Substitutions in a minibinder designed against an archaeal ArsR-type protein

Target, an HTH ArsR-type domain-containing protein from a Thermoprotei archaeon: MPEKILSVTEALRNPRRRLIVSYLIERLEVPFSKLARELNMSAGTLYNHLAILLRVGLINMYRKRGRVFVRINEELLINKRVNKCVSSV

Starting 90-residue minibinder: DEEEEEEIDEEEVEDYKEEIRALEEIIDSFADEDPQMVKWIKRILKFMYKFLKKKGFRKNGKNGKQIQALLEIVRAFLEVLKNGGDEEDD

A model of the two together, with the target as the first chain:
Amino acid sequence: MPEKILSVTEALRNPRRRLIVSYLIERLEVPFSKLARELNMSAGTLYNHLAILLRVGLINMYRKRGRVFVRINEELLINKRVNKCVSSV
Amino acid sequence: DEEEEEEIDEEEVEDYKEEIRALEEIIDSFADEDPQMVKWIKRILKFMYKFLKKKGFRKNGKNGKQIQALLEIVRAFLEVLKNGGDEEDD
Repeated sequence: MPEKILSVTEALRNPRRRLIVSYLIERLEVPFSKLARELNMSAGTLYNHLAILLRVGLINMYRKRGRVFVRINEELLINKRVNKCVSSV
Repeated sequence: DEEEEEEIDEEEVEDYKEEIRALEEIIDSFADEDPQMVKWIKRILKFMYKFLKKKGFRKNGKNGKQIQALLEIVRAFLEVLKNGGDEEDD
């Protein structure tokens, strides 16, 4: 049973993680501090949720000009499924 | 110019619209059970419509790959909704 394998679906069973993902979809990138304030989460709570989302490949986190940014990781999900299964057509 | 010959035909856009409409029907059947989840999914679907209206849409282009990624997220939200279980401890 793949219960211990963390899938995208399992990562999204938490309503706060769904809130984070729905917030990020409409935006290019969001500073970590803004995300915490807009979603009314402590930095520690937000970081723990983002770590799970990062682990399953839904988001990416990076530094830009000394600030931490968060965004949807669309390229990783797309590349793994499209390039492996289908030759370019 | 890679996209010069790519006439984005309405058939590809209509295929995605049909999938979105089918998802909306499924999601609406859960509106009494979990209205907040239905609201989140509909926001994602609405965002996808804005994306489909962009000129130059191509299934295998950047916009098409973004739509496919968004559909994966919607399907994951829907699987959570169908299984009826939020994570218990948060």

The site was largely helical, combining the target's nonpolar Leu12, Val21, Ile25 and Ile78 with its charged Arg13, Arg18, Glu26 and Glu74. The binder met it with helices 2 and 3 and the C-terminal loop. All structures and effects came from computation, not from experiment. Each mutant was compared with the parent sequence, the best design up to that point. Substituted positions below are the binder's, and their contact partners are the target's.

1. Met37Phe/Glu72Asp/Glu79Asp/Gly85Ala. Met37 (helix 2) had rested on Arg18, Glu79 (helix 3) on Thr9, and the backbone of loop residue Gly85 had hydrogen-bonded to Arg13; Glu72 had no stable partner. The mutant was flagged for a possible affinity loss. No reliable binding mode emerged, leaving the cause unresolved, and the starting sequence was kept.

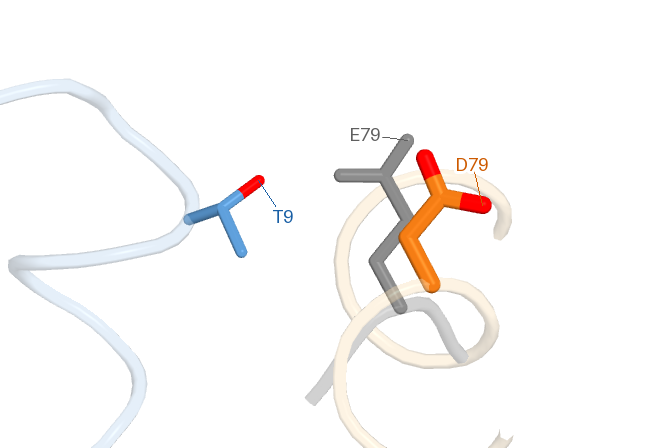
Glu79Asp near target Thr9, overlaid on the parent pose, with the old side chain gray, the new one orange and target residues blue. Only one of the repeated predictions is pictured each time, with dashes for its possible hydrogen bonds; some don't hold up in repeat predictions, and the text doesn't count them.

2. Gln66Arg/Ala76Leu. In helix 3, Gln66 had hydrogen-bonded to Glu74, and Ala76 had only grazed Val8, Thr9 and Leu12. For this binder, the pair was predicted to help binding greatly, and it was carried forward. Arg66 formed a salt bridge with Glu74 and a hydrogen bond to the Ile25 backbone, while Leu76 packed against Val8 and Leu12. Binder Glu19 also gained a salt bridge to Arg81. Charge pairing and fuller hydrophobic packing may both have contributed.

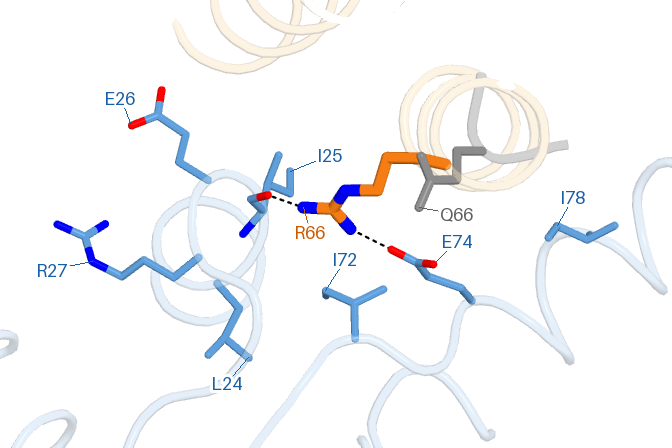
Gln66Arg with target Ile25, Glu26 and Glu74.

3. Lys65Ile/Ala69Gly/Glu72Asp/Asp90Ser. In helix 3, Lys65 had lain against Ile78, Ala69 against Glu74 and Leu77, and Glu72 against Leu77; terminal Asp90 had brushed Arg16. The set likely disfavored complex formation strongly and was discarded. The complex could not be modelled with confidence. Glycine and aspartate both favor helices less than the residues they replaced, which may have mattered.

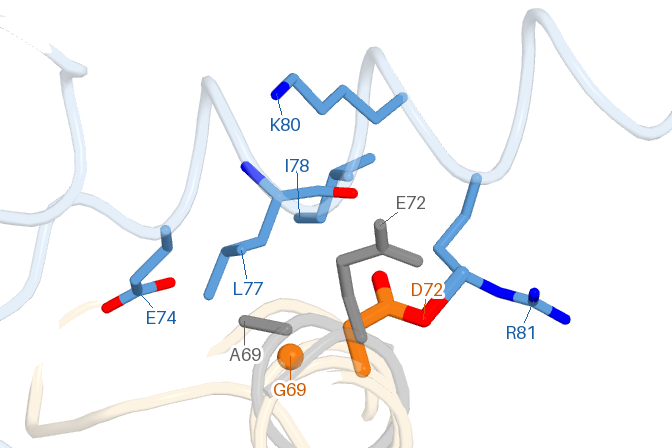
Glu72Asp and Ala69Gly with target Glu74, Leu77 and Ile78.

4. Arg43His/Glu72Phe/Asp86Tyr/Glu87Asp. Arg43 (helix 2) had paired with Glu26, and Glu72 had touched Leu77. In the loop, Asp86 had paired with Arg18, and Glu87 with Arg17 while hydrogen-bonding to Asn14 and the Arg13 backbone. The mutant was likely a far poorer binder than the parent sequence and was dropped. The pose shifted, and although Phe72 still met Leu77, the other new residues made only glancing contacts. The lost salt bridges offered a plausible explanation.

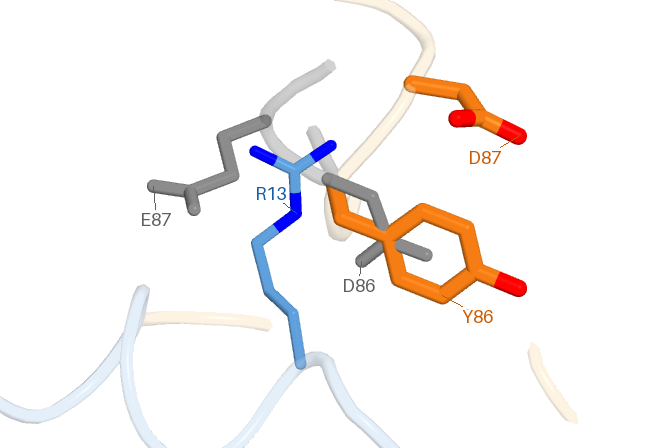
Glu87Asp and Asp86Tyr near target Arg13, with the parent overlaid on the mutant pose.

5. Glu19Ser/Phe47Tyr/Gln68Leu/Glu87Gln. Glu19 (helix 1) had paired with Arg81, Phe47 (helix 2) had packed on Glu26, Gln68 (helix 3) on Ile78 and Arg81, and Glu87 had bound Arg13, Asn14 and Arg17. The flag was for a possible lack of effect on affinity, and the parent stayed. Tyr47 and Leu68 preserved the packing, and Gln87 the backbone bond to Arg13. The salt bridges from positions 19 and 87 disappeared, so neither seemed essential here.

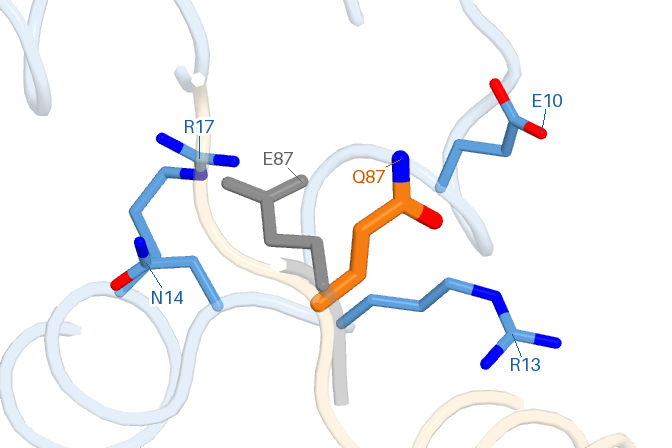
Glu87Gln with target Arg13, Asn14 and Arg17.

6. Arg66Ile/Gln68Ile/Leu76Ile/Glu87Asp. Arg66 had engaged Glu74 and the Ile25 backbone, Gln68 had met Ile78 and Arg81, Leu76 had covered Val8 and Leu12, and Glu87 had held Arg13, Asn14 and Arg17. These substitutions were predicted to hinder binding severely and were not retained. No dependable pose resulted. Isoleucine could not supply the polar bonds of Arg66, although that change was not tested alone.

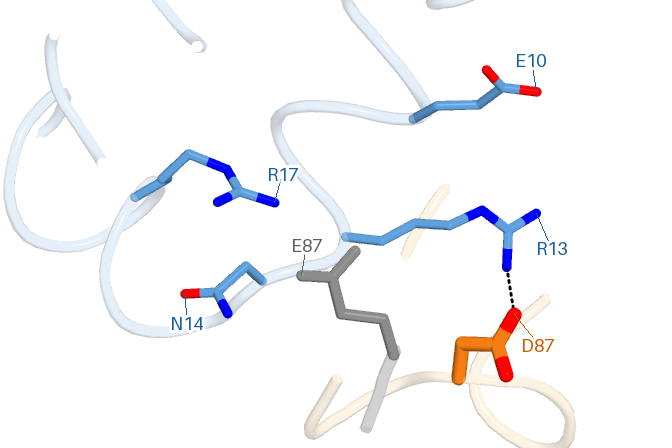
Glu87Asp with target Arg13, Asn14 and Arg17.

7. Ile73Val/Asn83Glu. In helix 3, Ile73 had packed against the target's Val21, Ile72 and Leu77, while Asn83 had lacked a steady partner. The pair likely left complex formation unaffected, and the parent stood. Val73 kept Val21 and Leu77, and Glu83 formed a salt bridge with Arg13, while binder Glu87 lost its hydrogen bond to Asn14. Gains and losses may have cancelled.

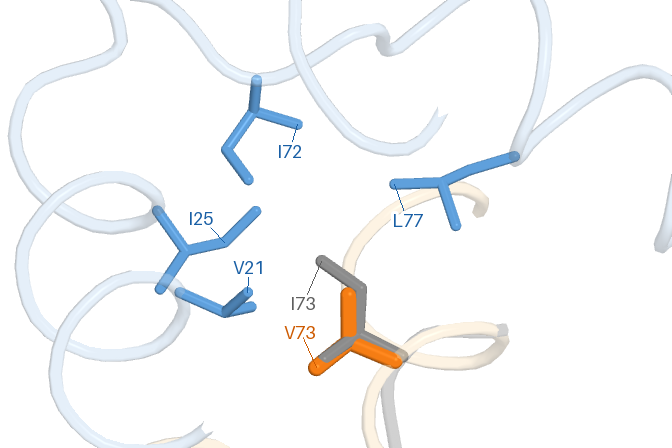
Ile73Val with target Val21, Ile25, Ile72 and Leu77.

8. Glu19Asn/Phe77Met/Asn83Tyr/Glu88Lys. Glu19 had paired with Arg81, and Phe77 (helix 3) had sat against Leu12, Arg18 and Val21. Asn83 had been free, and loop residue Glu88 had skimmed Asn14. The mutant was likely a much poorer binder than the parent and was set aside. Its placement was uncertain. Flexible methionine may have filled the nonpolar patch less well than a rigid ring.

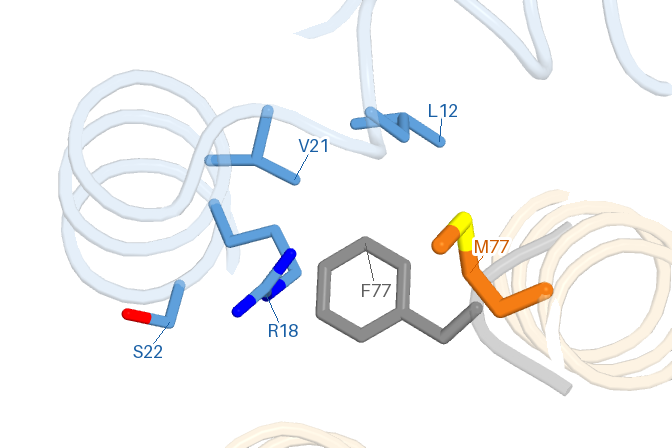
Phe77Met with target Leu12, Arg18 and Val21.

9. Phe77His/Glu79Tyr. Phe77 had contacted Leu12, Arg18 and Val21, and Glu79 had hydrogen-bonded to Thr9. The pair was flagged for a possible large affinity loss and was rejected. Again no credible complex formed. Histidine is smaller and more polar than phenylalanine and probably suited the patch poorly, though Tyr79 could also have been responsible.

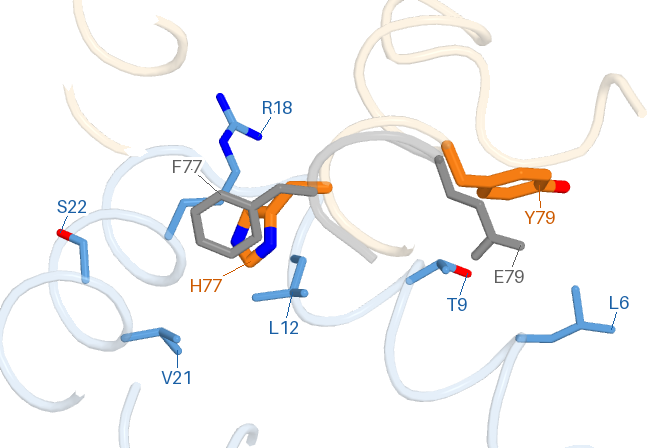
Phe77His and Glu79Tyr with target Thr9, Leu12, Arg18 and Val21.

10. Arg43Phe/Ile73Leu/Glu87Lys/Glu88Asp. Arg43 had paired with Glu26, Ile73 had met Val21, Ile72 and Leu77, Glu87 had bound Arg13, Asn14 and Arg17, and Glu88 had grazed Asn14. For this binder, the combination was expected to hinder binding greatly, so the parent was kept. The pose was unresolved. Lys87 put a positive charge near the target's arginines, where repulsion was one possible cause.

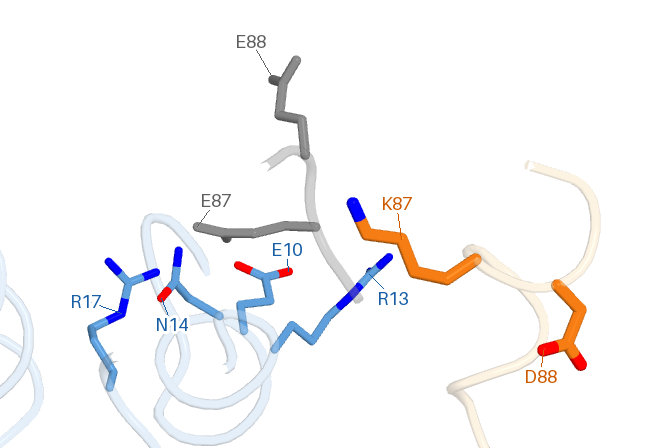
Glu87Lys and Glu88Asp near target Arg13, Asn14 and Arg17, overlaid on the parent pose.

11. Trp40Asp/Ile73Val/Arg75Glu/Asn83Glu. Trp40 (helix 2) had lain across Arg18, Leu19 and Ser22, and Ile73 against Val21, Ile72 and Leu77; Arg75 (helix 3) and Asn83 had made no lasting contact. The set likely favored complex formation and became the parent sequence. Glu75 formed salt bridges with Arg81 and Lys84, and Glu83 with Arg13. Val73 met Val21, Ile25 and Leu77, while Asp40 found no steady partner. Since Ile73Val/Asn83Glu had been neutral in mutant 7, the gain apparently required Trp40Asp, Arg75Glu or both, perhaps through better charge matching.

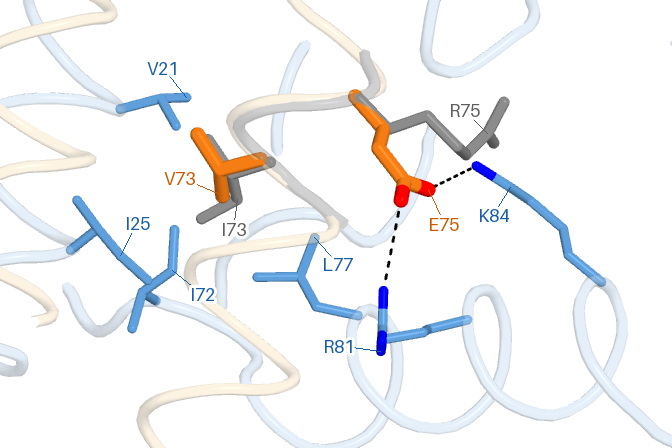
Ile73Val and Arg75Glu with target Val21, Ile25, Leu77, Arg81 and Lys84.

12. Glu19Met/Glu83Gln. Glu19 had formed a salt bridge with Arg81, and Glu83 with Arg13. The mutant was likely a poorer binder than the parent and was not pursued. Met19 lost contact and Gln83 only hydrogen-bonded to Arg13, although binder Asp86 regained a bridge to Arg18. Removing both charges may have been costly, even though neither had appeared decisive in earlier mutants.

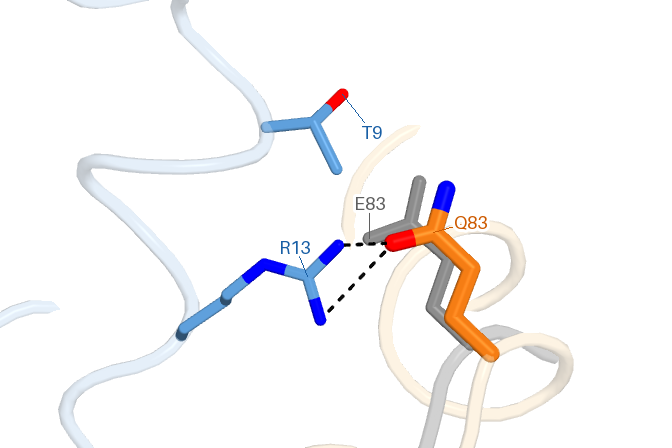
Glu83Gln with target Thr9 and Arg13.

13. Leu76Ile/Glu87His. Leu76 had packed on Val8 and Leu12, while Glu87 by now only brushed Arg13. The pair was flagged as probably making no difference to affinity, and the parent remained. Ile76 retained both partners and added Lys80; His87 had no stable contact. Either aliphatic isomer seemed to fit, suggesting that Leu76Ile alone did not explain mutant 6.

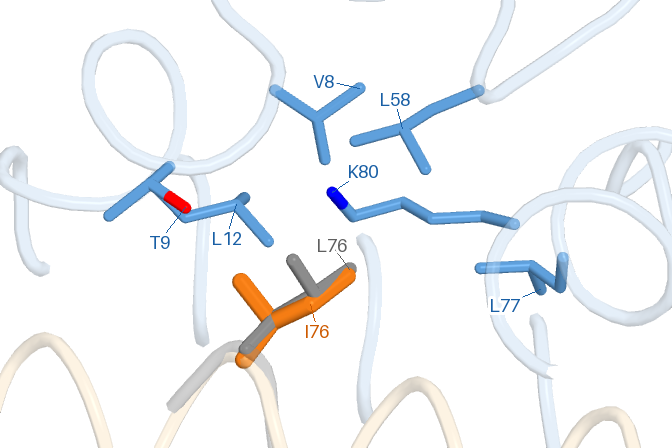
Leu76Ile with target Val8, Leu12 and Lys80.

14. Ile44Val/Phe47Leu/Leu70Gln/Glu72Gly. In helix 2, Ile44 had grazed Ser22 and Phe47 had rested on Glu26. In helix 3, Leu70 had met Ile25, and Glu72 had contacted Leu77, Lys80 and Arg81 and paired with Lys84. The set was predicted to help binding and was adopted. Leu47 reached both Ile25 and Glu26, Gln70 kept Ile25, and Val44 and Gly72 made only light contact. Binder Asp40 now paired with Arg18, and binder Lys50 replaced Arg43 as the partner of Glu26. Smaller side chains may have let the helices settle more favorably.

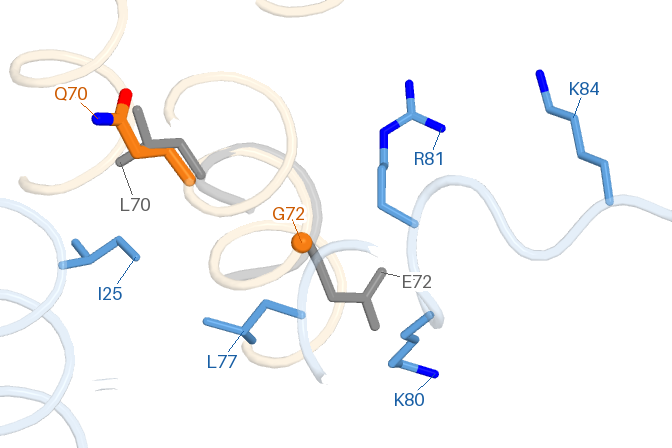
Glu72Gly and Leu70Gln with target Ile25, Leu77, Arg81 and Lys84.

15. Asp40Tyr/Arg43Asn/Leu47Phe/Glu83Pro. Asp40 had paired with Arg18 and Glu83 with Arg13, Arg43 had skimmed Leu19 and Ser22, and Leu47 had packed on Ile25 and Glu26. The substitutions likely disfavored complex formation markedly and were discarded. Tyr40 lay on Ser22, Ile25 and Glu26, the other new residues lacked steady contacts, and binder Lys50 lost Glu26. The bulky tyrosine may have displaced its neighbors, and proline may have disturbed the end of helix 3.

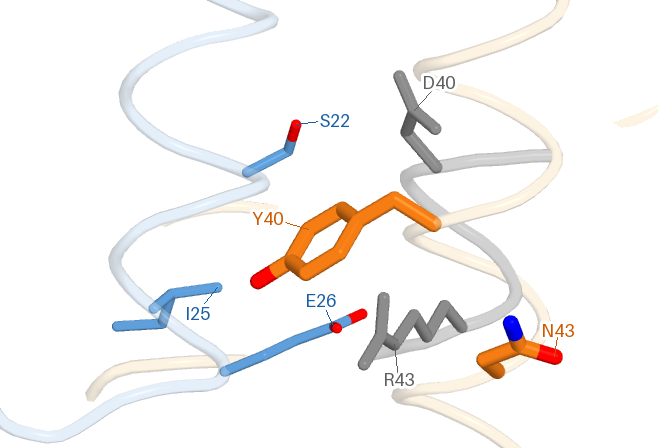
Asp40Tyr and Arg43Asn with target Ser22, Ile25 and Glu26, with the parent overlaid on the mutant pose.

16. Glu3Val/Lys65Leu. Glu3, in the N-terminal loop, had made no stable contact, and Lys65 had leaned on Ile78. The mutant was likely on par with the parent, which was retained. Val3 stayed free and Leu65 still met Ile78, suggesting that this contact relied on hydrocarbon rather than charge.

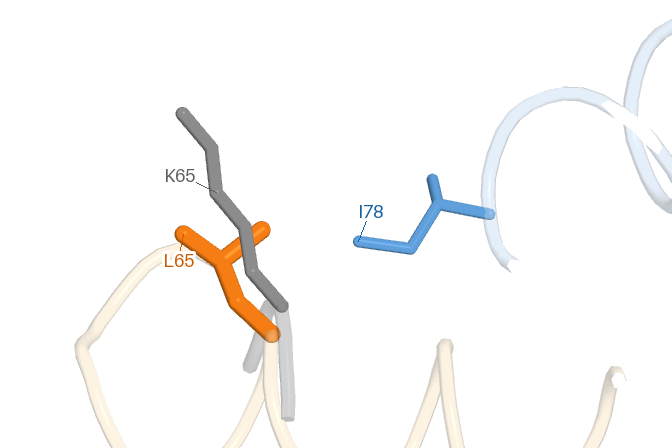
Lys65Leu with target Ile78.

17. Met37Asp/Gln68Tyr/Leu71Glu/Leu76Thr. Met37 had packed on Arg18, Leu71 (helix 3) on Arg81, and Leu76 on Val8, Leu12 and Lys80; Gln68 had lightly touched Leu77, Ile78 and Arg81. The set was flagged for a possible large drop in affinity and was rejected. No trustworthy pose was obtained. Replacing nonpolar side chains with polar ones probably weakened packing or the fold itself.

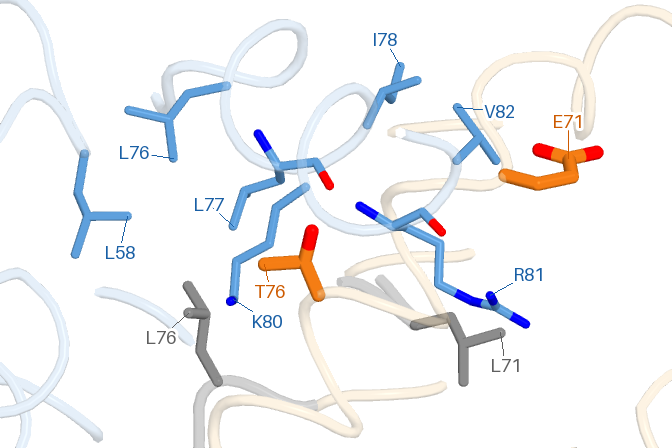
Leu76Thr and Leu71Glu near target Leu77, Lys80 and Arg81, overlaid on the parent pose.

18. Arg43Tyr/Lys50Arg/Lys65Arg/Gln68Lys. Arg43 had grazed Leu19 and Ser22, Lys50 (helix 2) had paired with Glu26, Lys65 had met Ile78, and Gln68 had brushed Leu77, Ile78 and Arg81. For this binder, the set was predicted to help binding, and it was kept. Tyr43 packed on Ser22, and Arg65 added a salt bridge to the target's Glu75 while retaining Ile78. Arg50 and Lys68 made only marginal contact. The new packing and charge pair may have outweighed the lost bridge to Glu26.

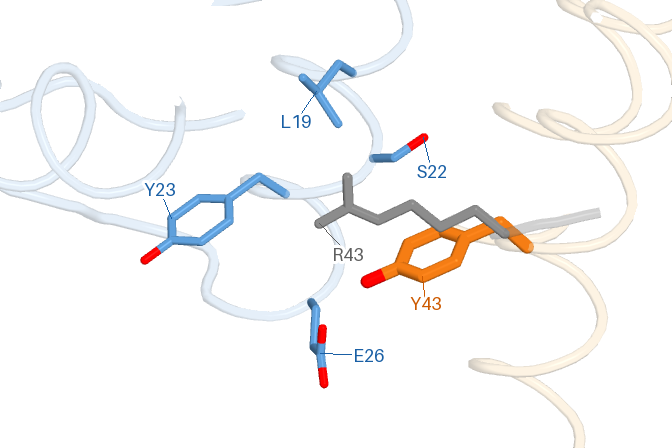
Arg43Tyr with target Leu19, Ser22, Tyr23 and Glu26.

Mutant 18, which accumulated the substitutions of mutants 2, 11 and 14, was the best design overall. It had a confidently modelled interface and was predicted to bind far better than the starting sequence.

Final sequence: DEEEEEEIDEEEVEDYKEEIRALEEIIDSFADEDPQMVKDIKYVLKLMYRFLKKKGFRKNGKNGRRIKAQLGVVELFLEVLKEGGDEEDD

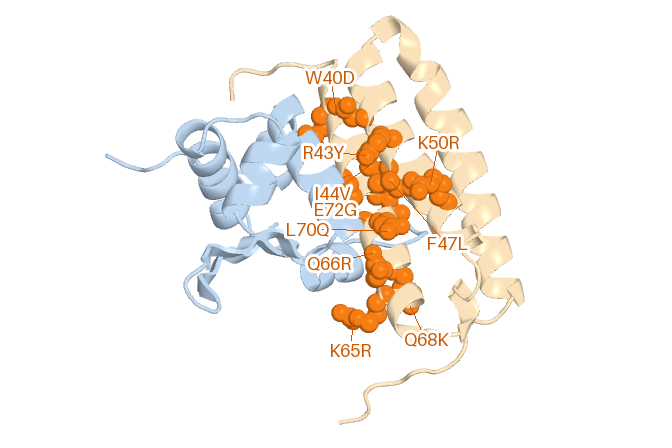
The final complex, with the target pale blue, the binder pale orange and side chains that differ from the start as orange spheres.

The predictions favored a nonpolar face on binder helix 3: a small aliphatic residue at 73 against target Val21, Ile25 and Leu77, leucine or isoleucine at 76 against Val8 and Leu12, and phenylalanine at 77 against Leu12, Arg18 and Val21. Binder Ala69, Leu71 and Val80 extended that face, and Met37, Tyr43 and Leu47 added packing from helix 2.

Around this core, the favored designs matched the target's charges. They carried arginine at 65 near target Glu75, arginine at 66 reaching the backbone around Ile25 and Glu26, and acidic residues at 40 near Arg18, at 19 and 75 near Arg81, and at 83 near Thr9 and Arg13. With the caveat that substitutions were only tested in groups, the predictions argued against polar residues at 76 or 77, replacing Met37 or Arg66, aspartate at 72 or 87, lysine at 87, and proline at 83.